# Designing a minibinder against a bS18 alanine N-acetyltransferase

The surface this binder covers runs across the target's strands and out onto neighboring loops and helices, mixing acidic side chains with aromatic rings and arginines. The target is a [ribosomal protein bS18]-alanine N-acetyltransferase from unclassified Lachnospiraceae, and the 66-residue binder meets it with three strands and nearby loops.

Target sequence: MIIRAMEMRDIEAVVILEAENFSEPWSANSFIEEIRKETSLYIVAYEGETLVGICGLVTSFDEGEVLNVSVAKEYRKQGIAYQMLQHLLNEGESKGIKHFTLEVREGNVPARTLYEKLGFVCEGIRPNFYRNPAENAAIYWLHKD

Starting binder: MIRLKLRIKYLEKGEIEYISIEKDLEGDEDSEEFKEAKKKMLEYAEEIAKIKDVLEVEITVTKKRF

Co-folded model of the target and the binder:
Amino acid sequence: MIIRAMEMRDIEAVVILEAENFSEPWSANSFIEEIRKETSLYIVAYEGETLVGICGLVTSFDEGEVLNVSVAKEYRKQGIAYQMLQHLLNEGESKGIKHFTLEVREGNVPARTLYEKLGFVCEGIRPNFYRNPAENAAIYWLHKD
Amino acid sequence: MIRLKLRIKYLEKGEIEYISIEKDLEGDEDSEEFKEAKKKMLEYAEEIAKIKDVLEVEITVTKKRF
């Protein structure tokens, strides 16, 4: 498995993965805009020539927000998300990020378990944050040092 | 959805401190709701700069999934 920074050449595959995993996928232009920013870091995971996962980090000073965590359905439960997120967090730390945050559907037990294994702690709830269906968001933080 | 975030980096008693304010908005950057929220954040940052030793101010916009 190869984990590396997302590049323009990945966007077509990324959009396909988005459409397979989400009812309201990000557009190609949205990903293009994000990977051009110096304050963001997006990564891709490949098995051979197959895109199997993505995730991103958007930063402000010493703080980073983890976004767009997604694994191809056929490749789930193989530790891909854990490996990608570990890579992303390590890259963020090397850039001076001390505090990582994310939001996840309150009922998404597999994702919450994954984040807790990475050292994230649930610190709050945003009521009715998600739609289709309506659901609270659990707010997670990972504080380094 | 978009997340509008203001972060203010300032010096307090020899230490770096931060103020963070965020607002989640349904529209996009062209909406009146966004423009008003951004205006209020900039006004707040100006007021903080009068009373704190502000080193840097950053406003970010992040696309968020509902």

All structures here are models, and every effect on binding is predicted from them, not measured. Each mutant is made from the running best, initially the starting binder, and compared with it. Mutations always refer to the binder.

## The strands and the target's acidic patch

What happens when strand 1 takes K5→E, R7→N and K9→R? Computed binding goes down sharply, and the mutant cannot be placed reliably. Originally, K5 forms a salt bridge with the target's E63, R7 bridges to its D62 and E63, and K9 rests against its F61. Reversing one positive charge and removing another probably suits this acidic patch poorly, though the mutations are not tested separately.

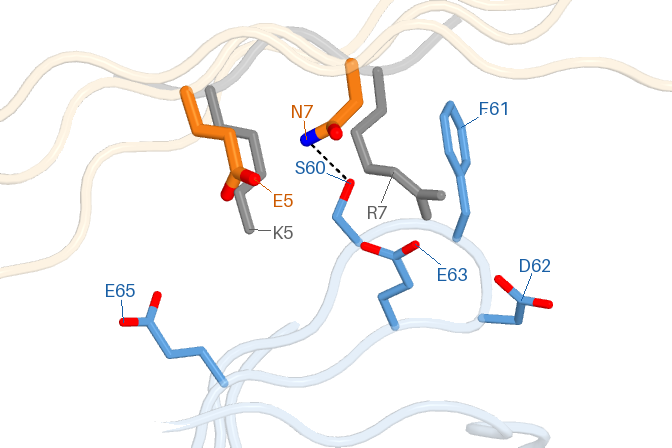
Binder mutations R7→N and K5→E near the target's S60, F61, D62, E63 and E65, with old side chains gray, new ones orange and target residues blue. These views use one predicted model apiece and draw its polar contacts as dashes; the discussion ignores those that don't recur across predictions.

How does the binder fare with R3→A, K64→R and F66→L? It is predicted to bind far worse, with no dependable placement. R3 on strand 1 and K64 on strand 3 both pair with the target's E65 and E103, while loop residue F66 only grazes the target. Alanine cannot supply R3's charge, a plausible cost, but the other mutations may contribute.

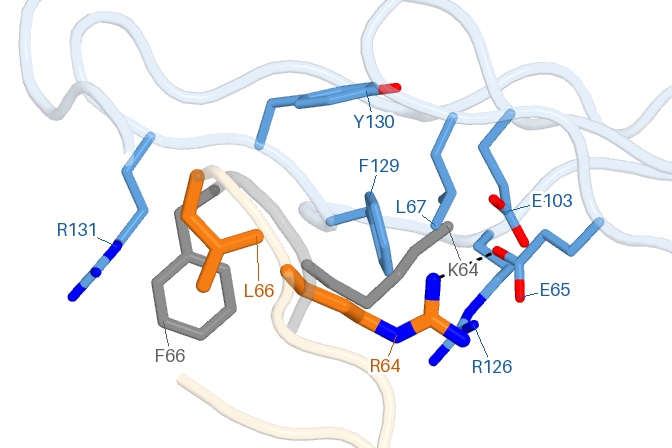
K64→R and F66→L beside the target's E65, L67, E103 and F129.

What about R7→K, with Y18→R and E22→R on strand 2? Computed binding falls steeply. K7 keeps the salt bridge to the target's E63 but loses the one to D62 and a hydrogen bond to the S60 backbone. R18 bridges to the target's D62 but gives up tyrosine's contact with F61. R22 faces the target's R126 with like charge, where glutamate formed a salt bridge. Extra positive charge, it seems, does not suit every part of this surface.

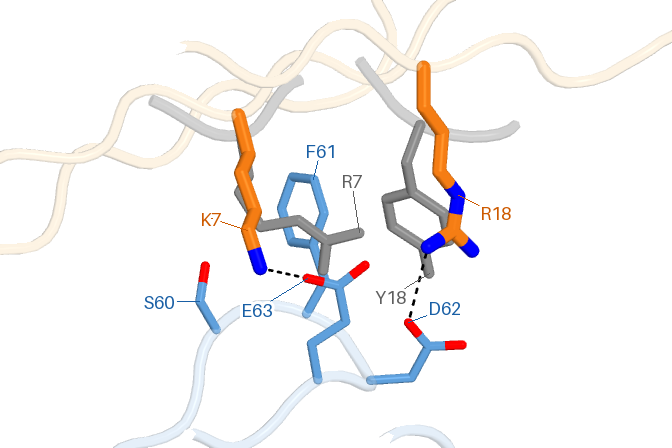
R7→K and Y18→R near the target's S60, F61, D62 and E63.

Does E58→A on strand 3 make a difference? Computed binding is about the same. Glutamate hydrogen-bonds to the target's S60 and lies against F61, and alanine keeps only the F61 contact. The hydrogen bond appears dispensable, perhaps because water is an equally good partner. The starting binder remains the running best.

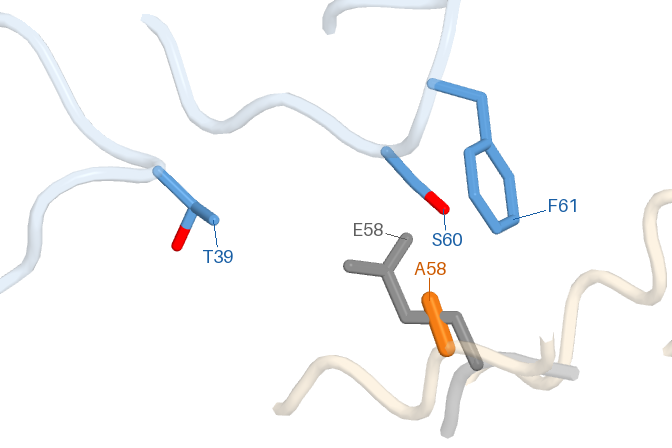
E58→A with the target's T39, S60 and F61.

What does R3→Y do alone? The mutant is predicted to bind much worse and finds no convincing position on the target. Arginine bridges to the target's E65 and E103, despite the like charge of nearby R126, and a neutral ring cannot replace those bridges. This single mutation marks position 3 as sensitive, although lost charge may be only part of the reason.

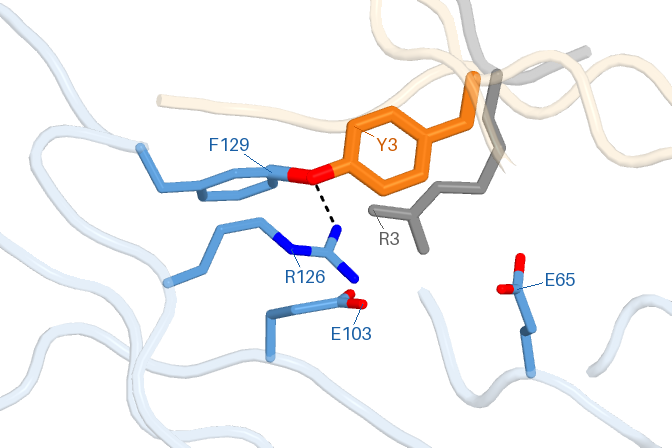
R3→Y among the target's E65, E103, R126 and F129.

## Strand 3, the loops and the aromatic surfaces

How do Y18→F, T62→I and R65→H work out together? Computed binding goes up, and this mutant becomes the running best. F18 keeps tyrosine's contacts with the target's F61 and D62. On strand 3, threonine hardly reaches the target, whereas the larger, nonpolar I62 settles against its E65 and L67. In the loop, H65 trades a salt bridge with the target's E18 for a hydrogen bond, keeps contact with F22 and adds W26. Closer packing is a likely explanation, but no one mutation can take the credit.

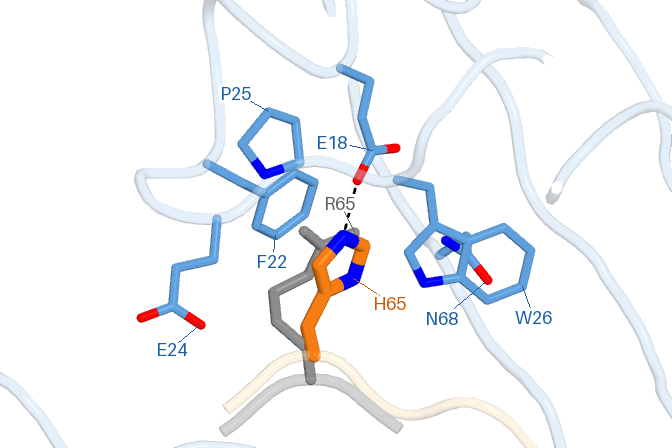
R65→H near the target's E18, F22, W26 and N68.

Will T60→V, on strand 3, change anything? Predicted binding holds steady. Both similarly sized side chains only brush the target's V58, T59 and S60. Binder R7 loses its hydrogen bond to the target's S60 backbone without evident cost, and the mutation is not kept.

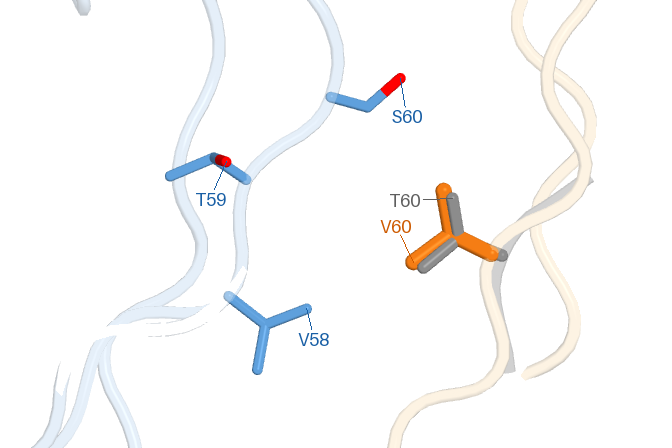
T60→V opposite the target's V58, T59 and S60.

What follows from F18→K, K63→Q and K64→Y? Computed binding drops a long way, and the binder's placement becomes uncertain. In the running best, F18 lies against the target's F61, K63 against its W26, and K64 bridges to its E65 and E103. Losing a ring and two well-placed lysines could explain the drop, though their shares are unknown.

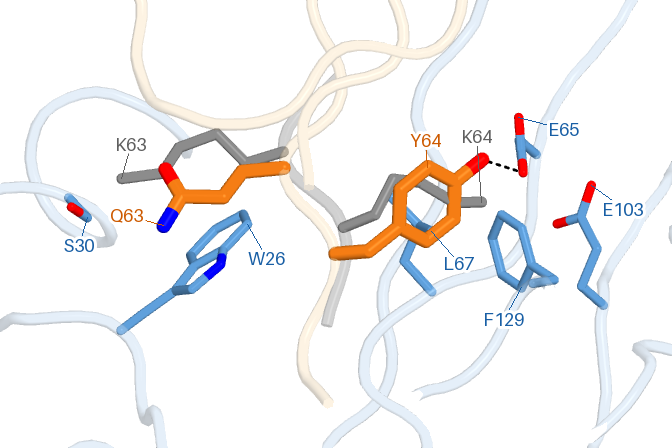
K64→Y and K63→Q near the target's W26, S30, E65, L67 and E103.

What if a loop side chain is shortened by E26→D? There is no appreciable change in computed binding. Aspartate makes the same salt bridge with the target's R131, so either length apparently serves. The binder keeps E26.

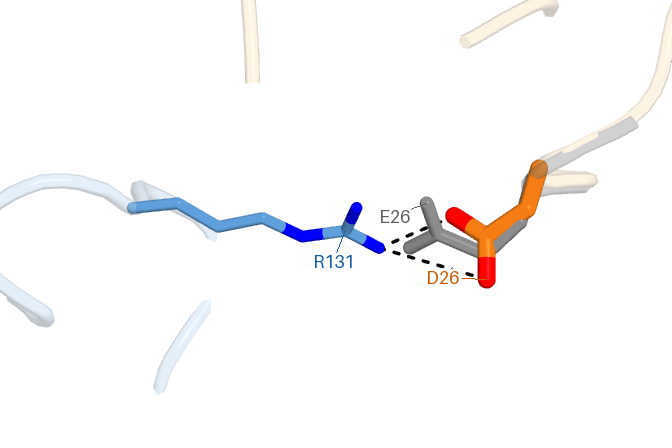
E26→D next to the target's R131.

And F66→R, at the binder's tip? This mutant is predicted to bind better and takes over as the running best. Phenylalanine rests against the target's E24 and R131. Arginine hydrogen-bonds to the backbone of the target's N128 and F129 and lies along F129 and R131, while its own backbone bonds to that of R131. Its hydrogen-bond donors probably suit the loop's exposed carbonyls, which a phenyl ring cannot satisfy. The gain comes even though binder E26 loses its salt bridge.

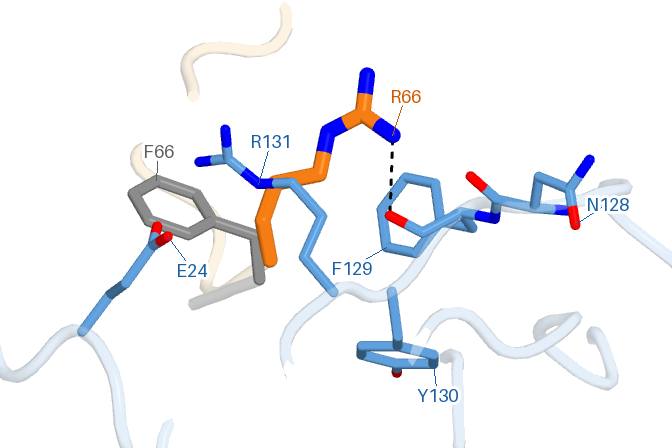
F66→R with the target's E24, N128, F129, Y130 and R131.

## Charged and polar positions across the interface

Where do R3→I, E56→D and R66→Q lead? Computed binding goes down. I3 touches the target's F129 in place of bridging to E65 and E103. Q66 still contacts the target's R131 and makes a backbone hydrogen bond with R105, but loses the bonds to N128, F129 and R131. D56, on strand 3, stays against the target's F61, so the two lost arginines are the likelier causes.

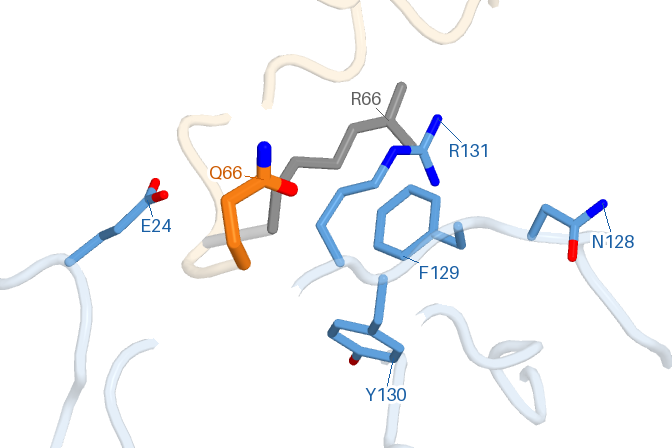
R66→Q beside the target's N128, F129, Y130 and R131.

What comes of R7→E, E22→K and V61→I? Predicted binding is far worse. E7 brings negative charge close to the target's E63, where arginine bridged to both D62 and E63. K22 leaves the target's R126 for salt bridges with E63 and E65, while position 61 on strand 3 only skims its K37 either way. The new bridges seem unable to offset what the charge reversals cost.

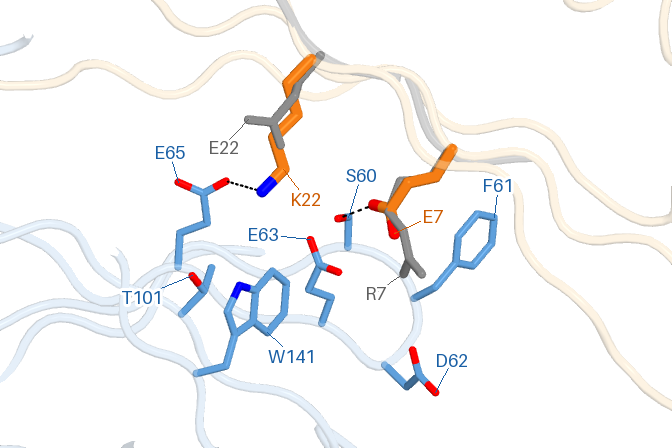
R7→E and E22→K near the target's F61, D62, E63 and E65.

How does K64→Q fare by itself? The mutant is predicted to bind worse. Lysine bridges to the target's E65 and E103 and rests against L67, while glutamine offers just a hydrogen bond to E65. Polarity alone appears insufficient beside two carboxylates.

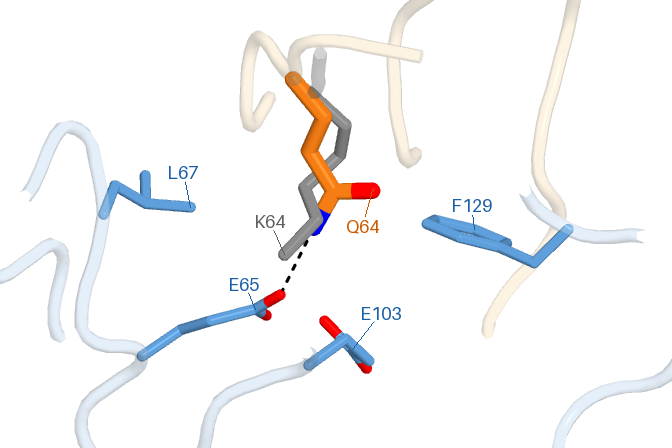
K64→Q with the target's E65, L67, E103 and F129.

Does the loop mutation D53→N matter? Computed binding stays level. Neither side chain has a lasting contact with the target, which probably explains why removing this charge has so little effect. D53 stays.

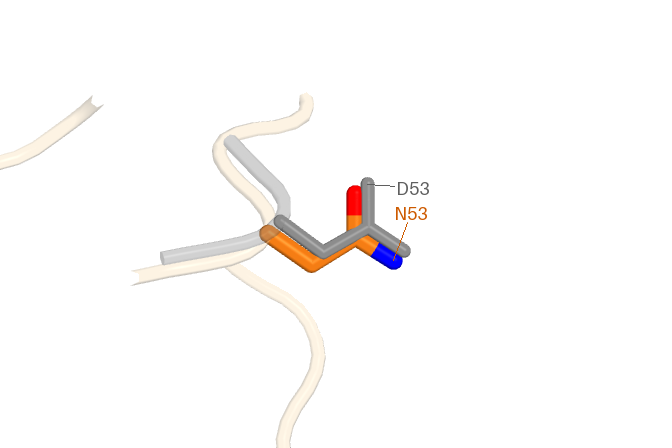
D53→N, with no target residue close enough to draw.

What about K13→N, in another loop? The mutant is predicted to bind about as well as the running best, and is not carried forward. This position also sits clear of the target. Binder K63 loses a salt bridge with the target's E33 in this model, suggesting that the bridge is not essential.

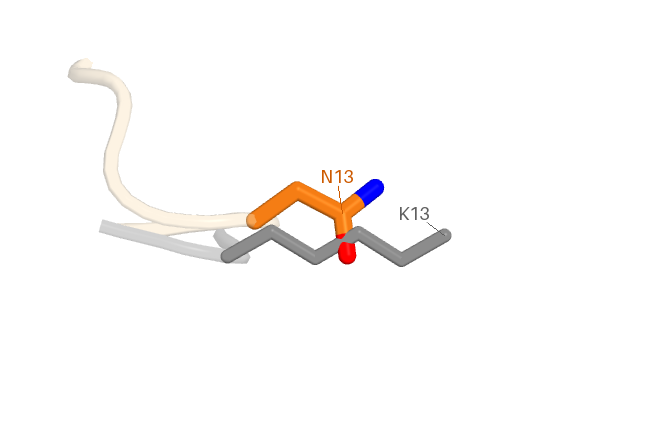
K13→N, with no target residue near enough to show.

How does the interface respond to R3→F, V57→W and K63→L? Computed binding declines. F3 lies against the target's R126 without arginine's salt bridges. L63 keeps contact with the target's W26 but loses lysine's polar links to S30 and E33. Position 57, on strand 3, only grazes the target's F61 despite the added bulk. Lost polar contacts are a plausible cause, though they do not explain why this mutant suffers less than R3→Y.

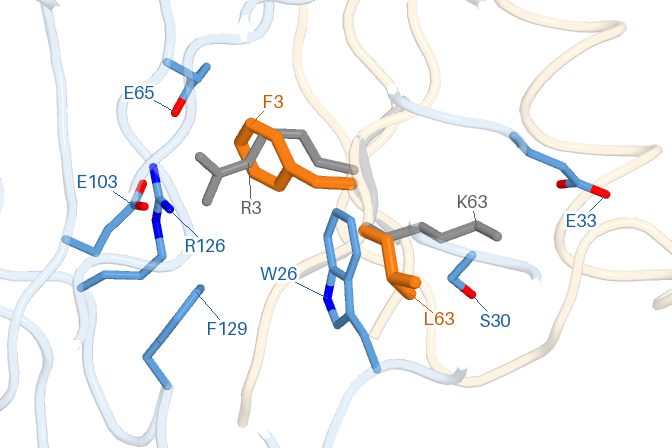
K63→L and R3→F near the target's W26, S30, E33, E65, E103 and R126.

What is the effect of E56→I, K63→M and H65→E? The mutant is predicted to bind far worse, with no trustworthy placement. In the running best, E56 touches the target's F61, K63 reaches its W26, S30 and E33, and H65 hydrogen-bonds to its E18 beside F22, W26 and N68. Glutamate might be repelled by the target's E18, and methionine lacks lysine's polar tip, but neither effect is isolated.

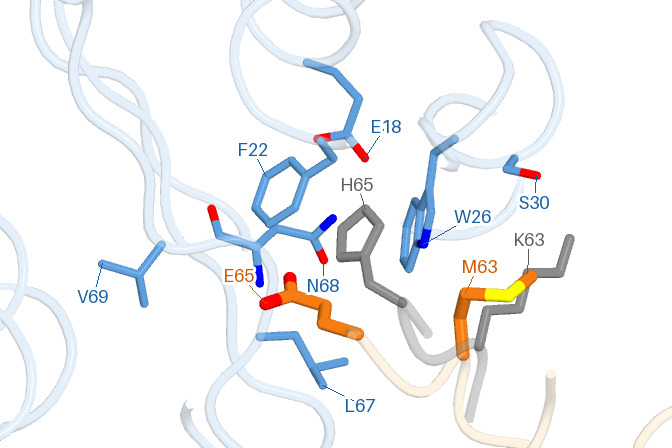
H65→E and K63→M, laid onto the running best's pose, near the target's E18, F22, W26, S30 and N68.

## The whole interface

The best design overall carries Y18→F, T62→I, R65→H and F66→R. It is predicted to bind far better than the starting binder, and its interface is modeled with confidence.

Final binder: MIRLKLRIKYLEKGEIEFISIEKDLEGDEDSEEFKEAKKKMLEYAEEIAKIKDVLEVEITVIKKHR

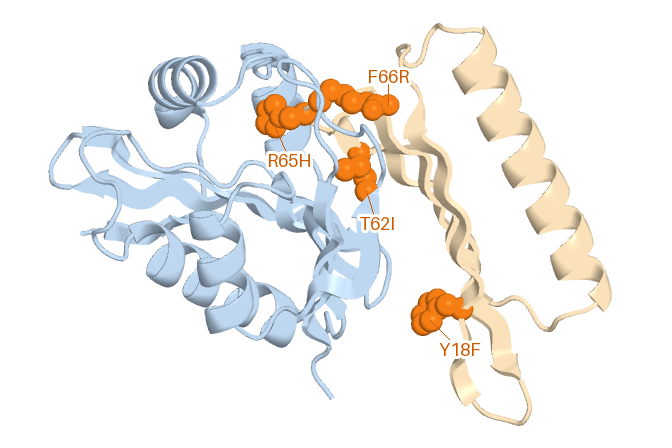
The final complex, with the target pale blue, the binder pale orange and side chains that differ from the start as orange spheres.

The predictions favor positive side chains facing the target's acidic strands. Binder R3 and K64, both paired with the target's E65 and E103, have the clearest support from single mutations. K5 and R7 serve the patch around the target's D62 and E63, though they are only changed in combinations. At position 66, arginine is favored for bonding to the backbone of the target's N128–R131 loop.

Around these anchors, the models favor F18 against the target's F61, I62 against its L67, and H65 between its E18, F22 and W26, with the gain belonging to the three as a group. They also support keeping K63 beside the target's W26 and acidic E22 opposite its R126. The mutations tried at binder positions 13, 26, 53, 58 and 60 make little predicted difference.

The changes to avoid, on these predictions, are neutral replacements for R3 or K64 and, less certainly, acids at binder positions 5, 7 or 65 and positive charges at 18 or 22.